User: The target is a BolA family transcriptional regulator: MEYATRMRRKLTDALAPERLDIQDDSGRHAGHGGAHPEGETHFHVTIVSAAFAGKSRVERQRLVYDLLAQEMAERVHALGLTTLAPEEAR

The starting nanobody, numbered sequentially along its chain, is: QVQLQESGGGLVQAGGSLRLSCTTSGFSENFLLASWFRQAPGEEREFVGEIRLNNGKPRYADSVKGRFTISRDNAKNTFYLQMNSLKTEDTAVYYCARLVVEPLKDGEEFAYDPWGQGTQVTVSS

The two are predicted to dock like this:
Amino acid sequence: MEYATRMRRKLTDALAPERLDIQDDSGRHAGHGGAHPEGETHFHVTIVSAAFAGKSRVERQRLVYDLLAQEMAERVHALGLTTLAPEEAR
Amino acid sequence: QVQLQESGGGLVQAGGSLRLSCTTSGFSENFLLASWFRQAPGEEREFVGEIRLNNGKPRYADSVKGRFTISRDNAKNTFYLQMNSLKTEDTAVYYCARLVVEPLKDGEEFAYDPWGQGTQVTVSS
């Protein structure tokens, strides 16, 4: 829960998302390399934020990676992202 | 199958310098950046720094900023970690890793894959 809580706080503060879903997928990857006994190594994050409007997919990727780089360096081995502007989520 | 191989580790006295190398067997379009990590015994892996392939921009952990420099040599498929002003706290196994991004149906996935086998750096007082 520690890493999910950290990521939620950082993403909320930086992106003010209309929707933020953080799914810990570590249980589905427990047999793969990079697993940690306490989980929190694999996440999928869905973010709906006006901050993504006008940004390309690559720009959105880099923005989110830069926000979460510390978590990726410490525990989060894989990060799936779905990044949408509000008009794309309708 | 892309492979990474670290080299250049060894024993050095505090205040000294070492240069680590990370040689890759290949590149791919989804290879976003190369990173250096380190792990001391009984501790979790710690980020040291990264270099983005598209623009060569480096980023460093605060604990090494000003002392360590990351560079690349595309002709040799090699990334370097120049470590100066080494401290005993820098003692660790150093790993390089490739950050890749893969498309999903409705997004992307970032993952460090592969990792090198590691090279030991020991800094004595």

Reply: All structures and binding changes here are computed predictions, unconfirmed by measurement.

User: Does the binder gain or lose affinity with Glu109Met + Phe110Gln in CDR3?

Reply: The starting design has no reliable pose, so its contacts are unknown. The variant is predicted to lose affinity. It cannot be placed confidently either, leaving the loss unexplained.

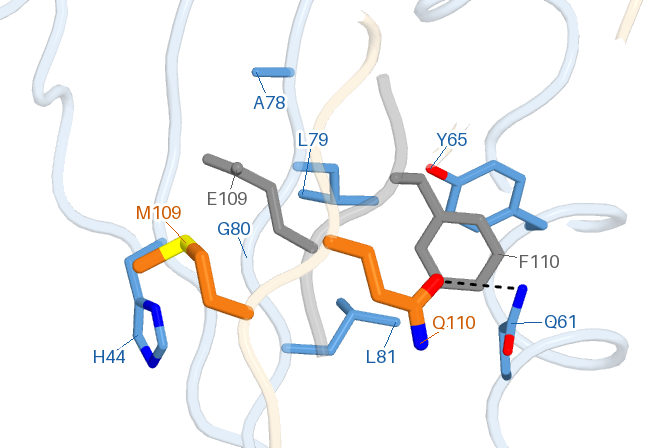
Glu109Met + Phe110Gln near target Gln61, Tyr65 and Leu79, with old side chains gray, new ones orange and target residues blue. Throughout, dashed lines are the polar contacts of just the one model drawn; some don't hold up in repeat predictions, and the text doesn't count them.

User: Suppose Val101His + Gly107Asn are introduced into CDR3. What happens to binding?

Reply: It is expected to weaken relative to the start, again without a dependable pose to show why.

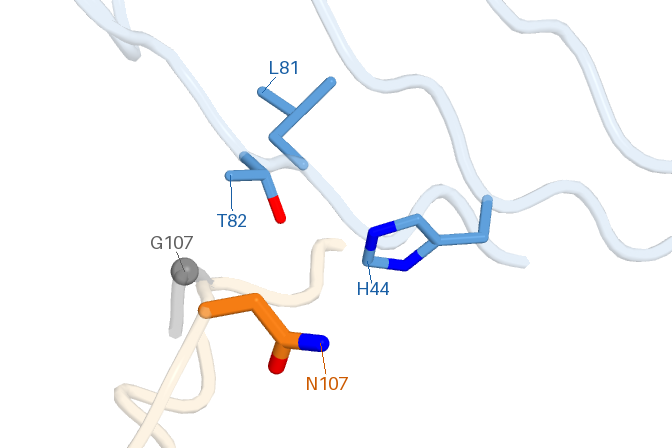
Gly107Asn near target His44, Leu81 and Thr82.

User: Does Leu33Ile + Tyr112Asp, in CDR1 and CDR3, undermine the starting design?

Reply: Yes, predicted binding suffers, and the contacts remain uncertain. The start stays the incumbent, the best design so far.

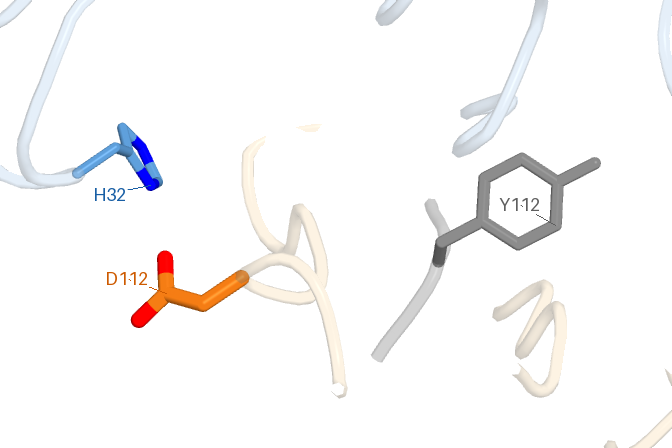
Tyr112Asp near target His32, with the old binder laid onto the new pose.

User: Does Gly56Asp + Glu108Tyr, in CDR2 and CDR3, tighten or loosen the modelled complex?

Reply: It tightens the modelled complex and becomes the incumbent. A credible pose emerges: Tyr108 rests against target Gln61 and Leu81, pairs backbones with Leu81 and hydrogen-bonds to Thr83. Binder Asp56 makes no lasting contact, so Tyr108 seems the likelier contributor, though neither replacement is tested alone.

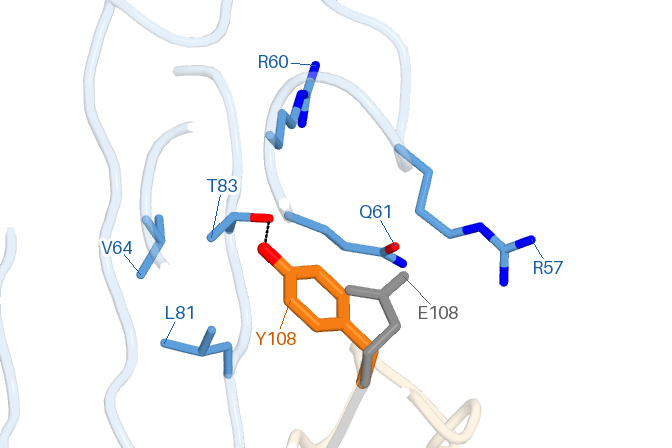
Glu108Tyr near target Gln61, Leu81 and Thr83.

User: Does Glu109Leu + Ala111Gln gain or lose affinity against that incumbent?

Reply: In CDR3, Glu109 lies against target strand residues Leu79 and Gly80, while Ala111 grazes target His77 and Ala78. The variant gains predicted affinity, and both replacements are kept. Gln111 packs against target Ala78, but Leu109 only brushes the strand, and Tyr108 loses its packing with target Leu81 and bond to Thr83. These contacts do not readily explain the gain.

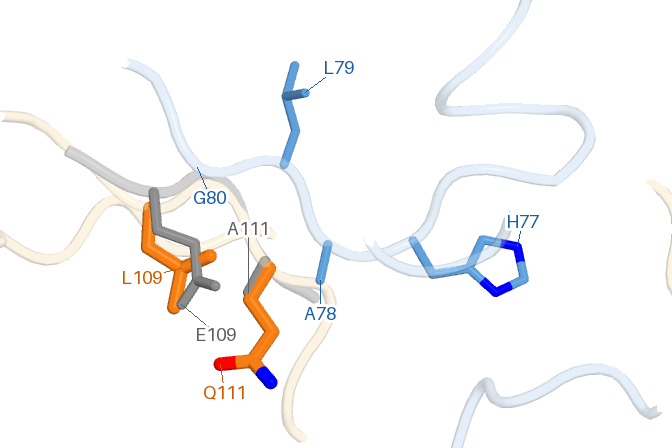
Glu109Leu + Ala111Gln beside target His77 through Gly80.

User: What happens if Phe110Tyr + Gln111Arg go into CDR3?

Reply: Phe110 nestles among target Gln61, Tyr65, Leu79 and Leu81, pairing backbones with Leu79; Gln111 meets target Ala78. Predicted binding weakens sharply. No trustworthy pose remains, and neither replacement can be singled out.

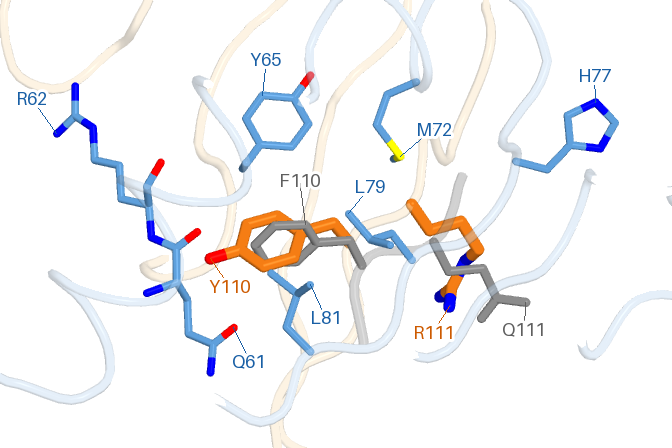
Phe110Tyr + Gln111Arg near target Tyr65, His77 and Leu79.

User: Does Asn54Asp + Tyr108Asp undermine what the incumbent does well?

Reply: Asn54 in CDR2 skims target Arg62; Tyr108 now leans on target Arg57 and pairs backbones with Leu81. The variant builds greatly on the incumbent's predicted binding and takes its place. Asp54 packs against target Arg62 and forms a salt bridge with it. Asp108 keeps the backbone pairing, bridges to target Arg57, and packs against and hydrogen-bonds to Gln61. Elsewhere, binder Glu50 replaces Arg52 in packing against target Tyr65, and binder Tyr112 stops packing against target His77. Matching acids to the helix's positively charged arginines probably drives the gain, though each one's share is unknown.

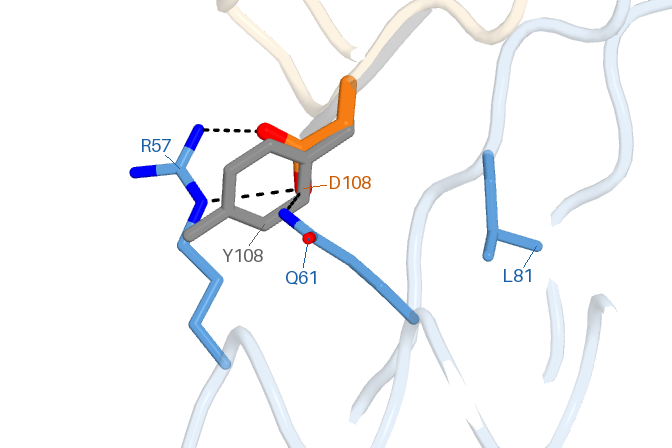
Tyr108Asp near target Arg57, Gln61 and Leu81.

User: In the model, does Arg59Pro + Asp108Lys tighten or loosen the complex?

Reply: Arg59 in CDR2 touches target Ala69, and Asp108 bridges to target Arg57. The modelled complex loosens greatly and has no reliable pose. Lysine may repel that arginine, and proline may distort the binder's backbone.

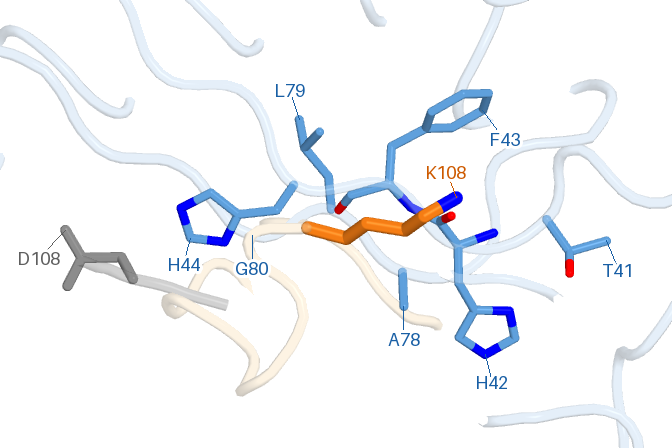
Asp108Lys near target His42, His44 and Leu79, with the variant laid onto the earlier design's pose.

User: Is affinity gained or lost with Leu33Arg + Leu99Tyr?

Reply: These leucines, in CDR1 and CDR3, both press against target Tyr65. Much predicted affinity is lost, and the pose becomes uncertain. Added charge and bulk may disrupt the nonpolar packing around that ring.

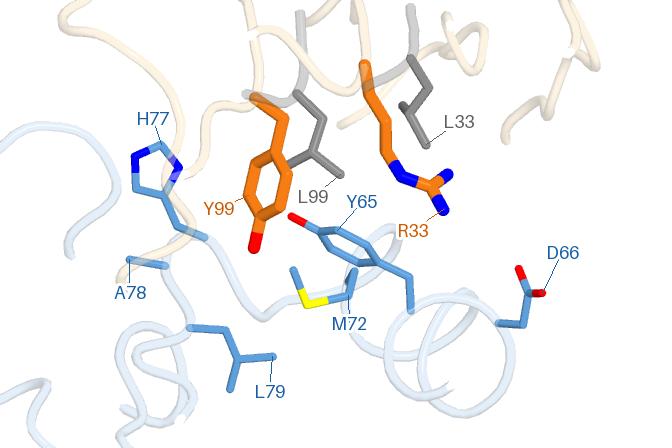
Leu33Arg + Leu99Tyr near target Tyr65, Asp66 and Met72.

User: Suppose the binder carries Leu99Tyr + Phe110Tyr. How does binding respond?

Reply: Both original residues contact target Tyr65. Binding is expected to weaken greatly. Tyr99 keeps that contact and adds target Met72, but Tyr110 loses packing with target Tyr65 and Leu79, and Asp108 lets go of target Gln61. The extra hydroxyl at 110 may fit poorly in this largely nonpolar spot.

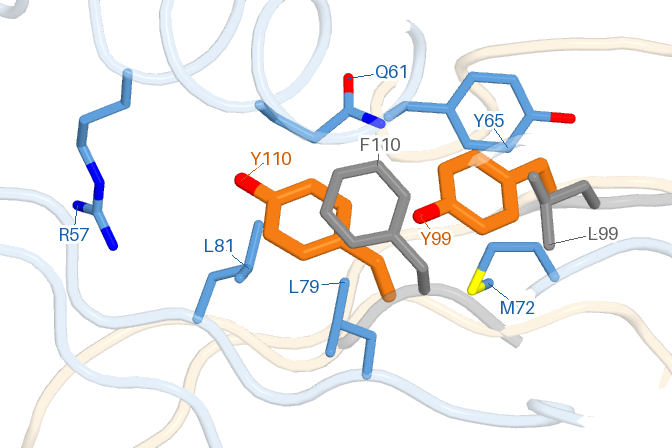
Leu99Tyr + Phe110Tyr near target Tyr65, Met72 and Leu79.

User: Does Asn55Asp + Phe110Tyr undermine the incumbent?

Reply: Asn55 in CDR2 has no stable contact, while Phe110 spans the target's helix and strand. The variant severely undermines predicted binding. Asp55 gains a salt bridge to target Arg62, and Tyr110 hydrogen-bonds to target Gln61 but again loses packing with Tyr65 and Leu79. Other packing also goes, and binder Glu50 approaches the like-charged target Asp66. New polar bonds apparently cannot offset these costs.

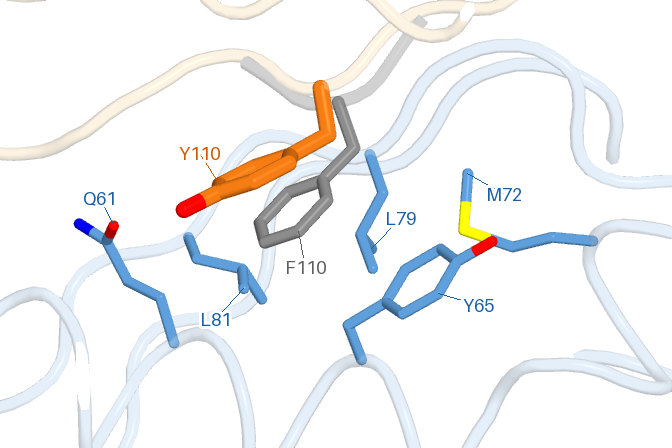
Phe110Tyr near target Gln61, Tyr65 and Leu79.

User: Is the computed complex tighter or looser with Arg52Ser + Phe110Tyr?

Reply: Arg52 in CDR2 bridges to target Asp66, close to the like-charged Arg62; Phe110 sits against target Tyr65 and Leu79. The computed complex is far looser, with no dependable pose. Every variant containing Tyr110 fares badly, which implicates it without isolating it.

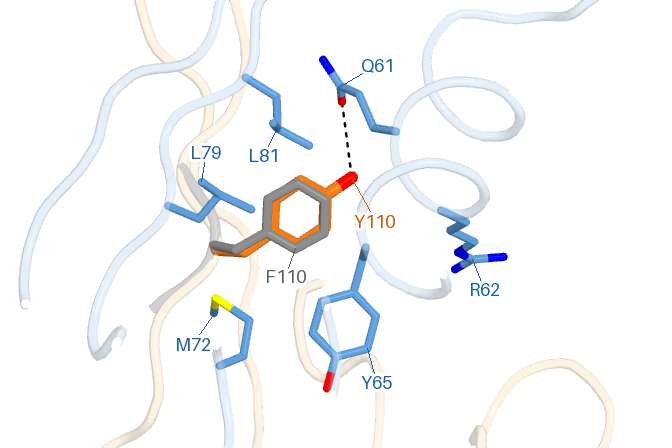
Phe110Tyr near target Arg62, Tyr65 and Leu79.

User: Does the CDR3 variant Asp108Val + Tyr112Ser gain or lose affinity?

Reply: Asp108 engages target Arg57, Gln61 and Leu81; Tyr112 lies against target Met72 and pairs backbones with His77. Predicted affinity falls steeply. Both backbone pairings survive, but Val108 lacks the salt bridge and side-chain hydrogen bond, and Ser112 trades target Met72 for another bond to His77. Backbone pairing alone seems insufficient.

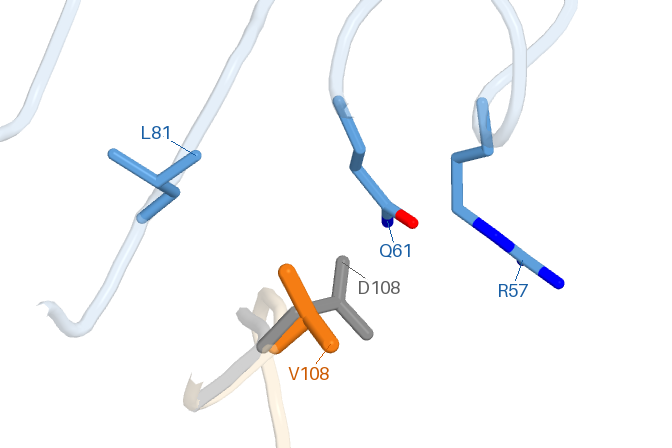
Asp108Val near target Arg57, Gln61 and Leu81.

User: What would Asp108Tyr + Gln111Asn do to binding?

Reply: Asp108 holds target Arg57, and Gln111 rests on target Ala78. Binding is predicted to weaken. Tyr108 packs against target Gln61, Leu81 and Thr83 and hydrogen-bonds to Thr83, while the shorter Asn111 only grazes target His77 and Ala78. The missing salt bridge and lighter contact at 111 could both contribute.

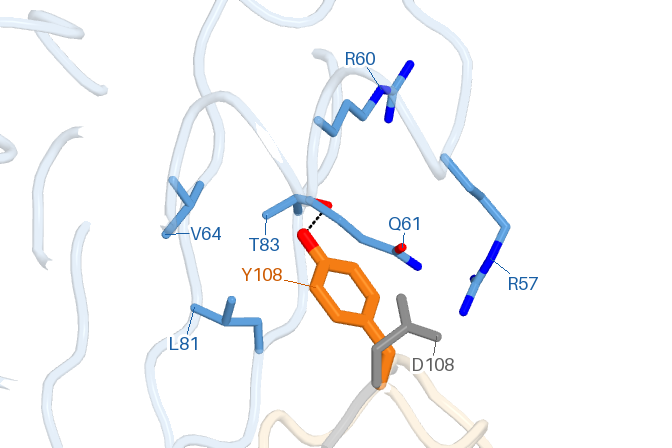
Asp108Tyr near target Arg57, Gln61 and Thr83.

User: Does Asp106Gly + Asp108Tyr undercut the incumbent's strengths?

Reply: Asp106 in CDR3 bonds through its backbone to target Thr82, and Asp108 pairs with target Arg57. The variant does undercut predicted binding. Gly106 preserves the backbone bond, while Tyr108 again reaches target Thr83 and forfeits the salt bridge, making position 108 the likelier cause.

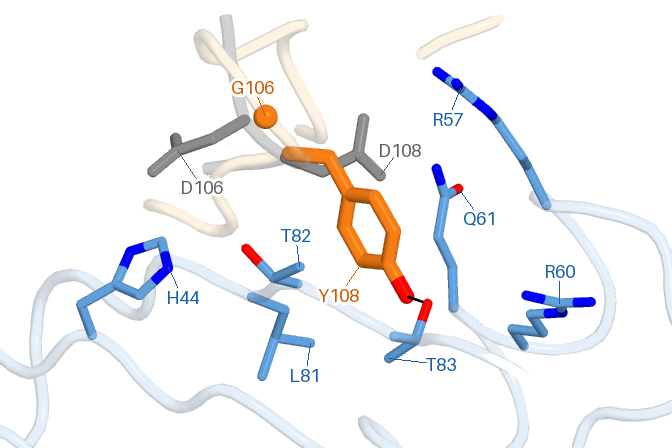
Asp106Gly + Asp108Tyr near target Arg57, Thr82 and Thr83.

User: Does Leu104Asn + Gln111Tyr tighten or loosen the modelled complex?

Reply: Leu104 in CDR3 brushes target His44, Arg57 and Gly80; Gln111 meets target Ala78. The modelled complex loosens. Tyr111 retains its position's contact, but Asn104 has no steady partner, and binder Leu32 leaves target Tyr65. Small packing losses may add up.

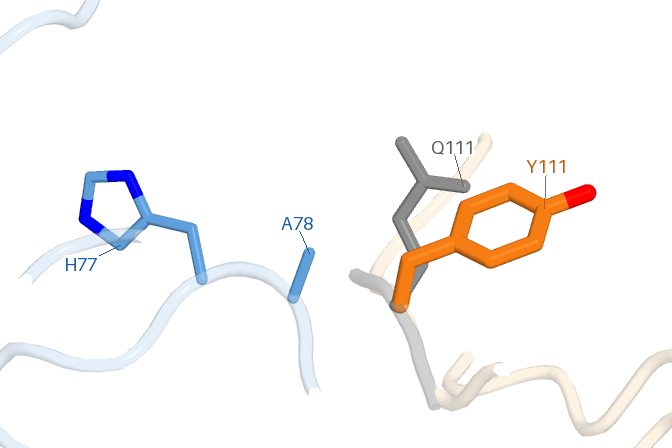
Gln111Tyr beside target His77 and Ala78.

User: Which design is best overall, and what does this target want?

Reply: The incumbent, Asn54Asp + Gly56Asp + Glu108Asp + Glu109Leu + Ala111Gln, is predicted to bind far better than the start, with moderate confidence in its interface: QVQLQESGGGLVQAGGSLRLSCTTSGFSENFLLASWFRQAPGEEREFVGEIRLDNDKPRYADSVKGRFTISRDNAKNTFYLQMNSLKTEDTAVYYCARLVVEPLKDGDLFQYDPWGQGTQVTVSS

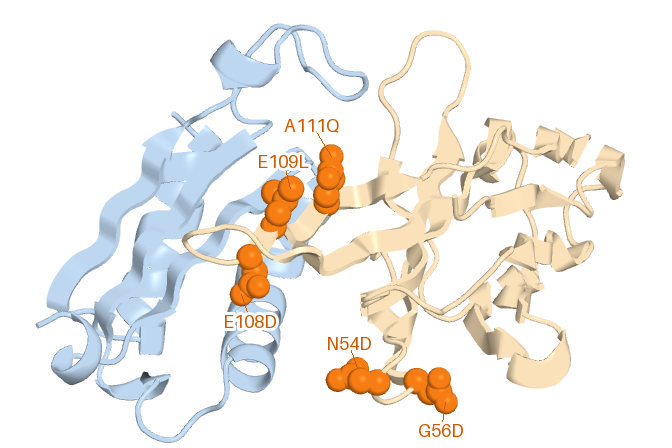
The whole final complex, target pale blue and binder pale orange, with side chains that differ from the start as orange spheres.

The predictions favor aspartates at binder positions 54 and 108, facing target Arg62 and Arg57. Length or context may matter alongside charge, since the start already has an acid, glutamate, at 108. They also favor CDR3 backbone pairing from positions 108, 110 and 112 to target Leu81, Leu79 and His77. Nonpolar binder residues Leu32, Leu33, Leu99 and Phe110 surround target Tyr65, while binder Gln111 and Tyr112 cover target Ala78 and Met72.

The predictions disfavor variants with tyrosine or glutamine at 110, arginine at 33, tyrosine at 99, a small polar residue at 112, or lysine, valine or tyrosine in place of Asp108. Because the replacements all come in pairs, each single-position preference remains an inference.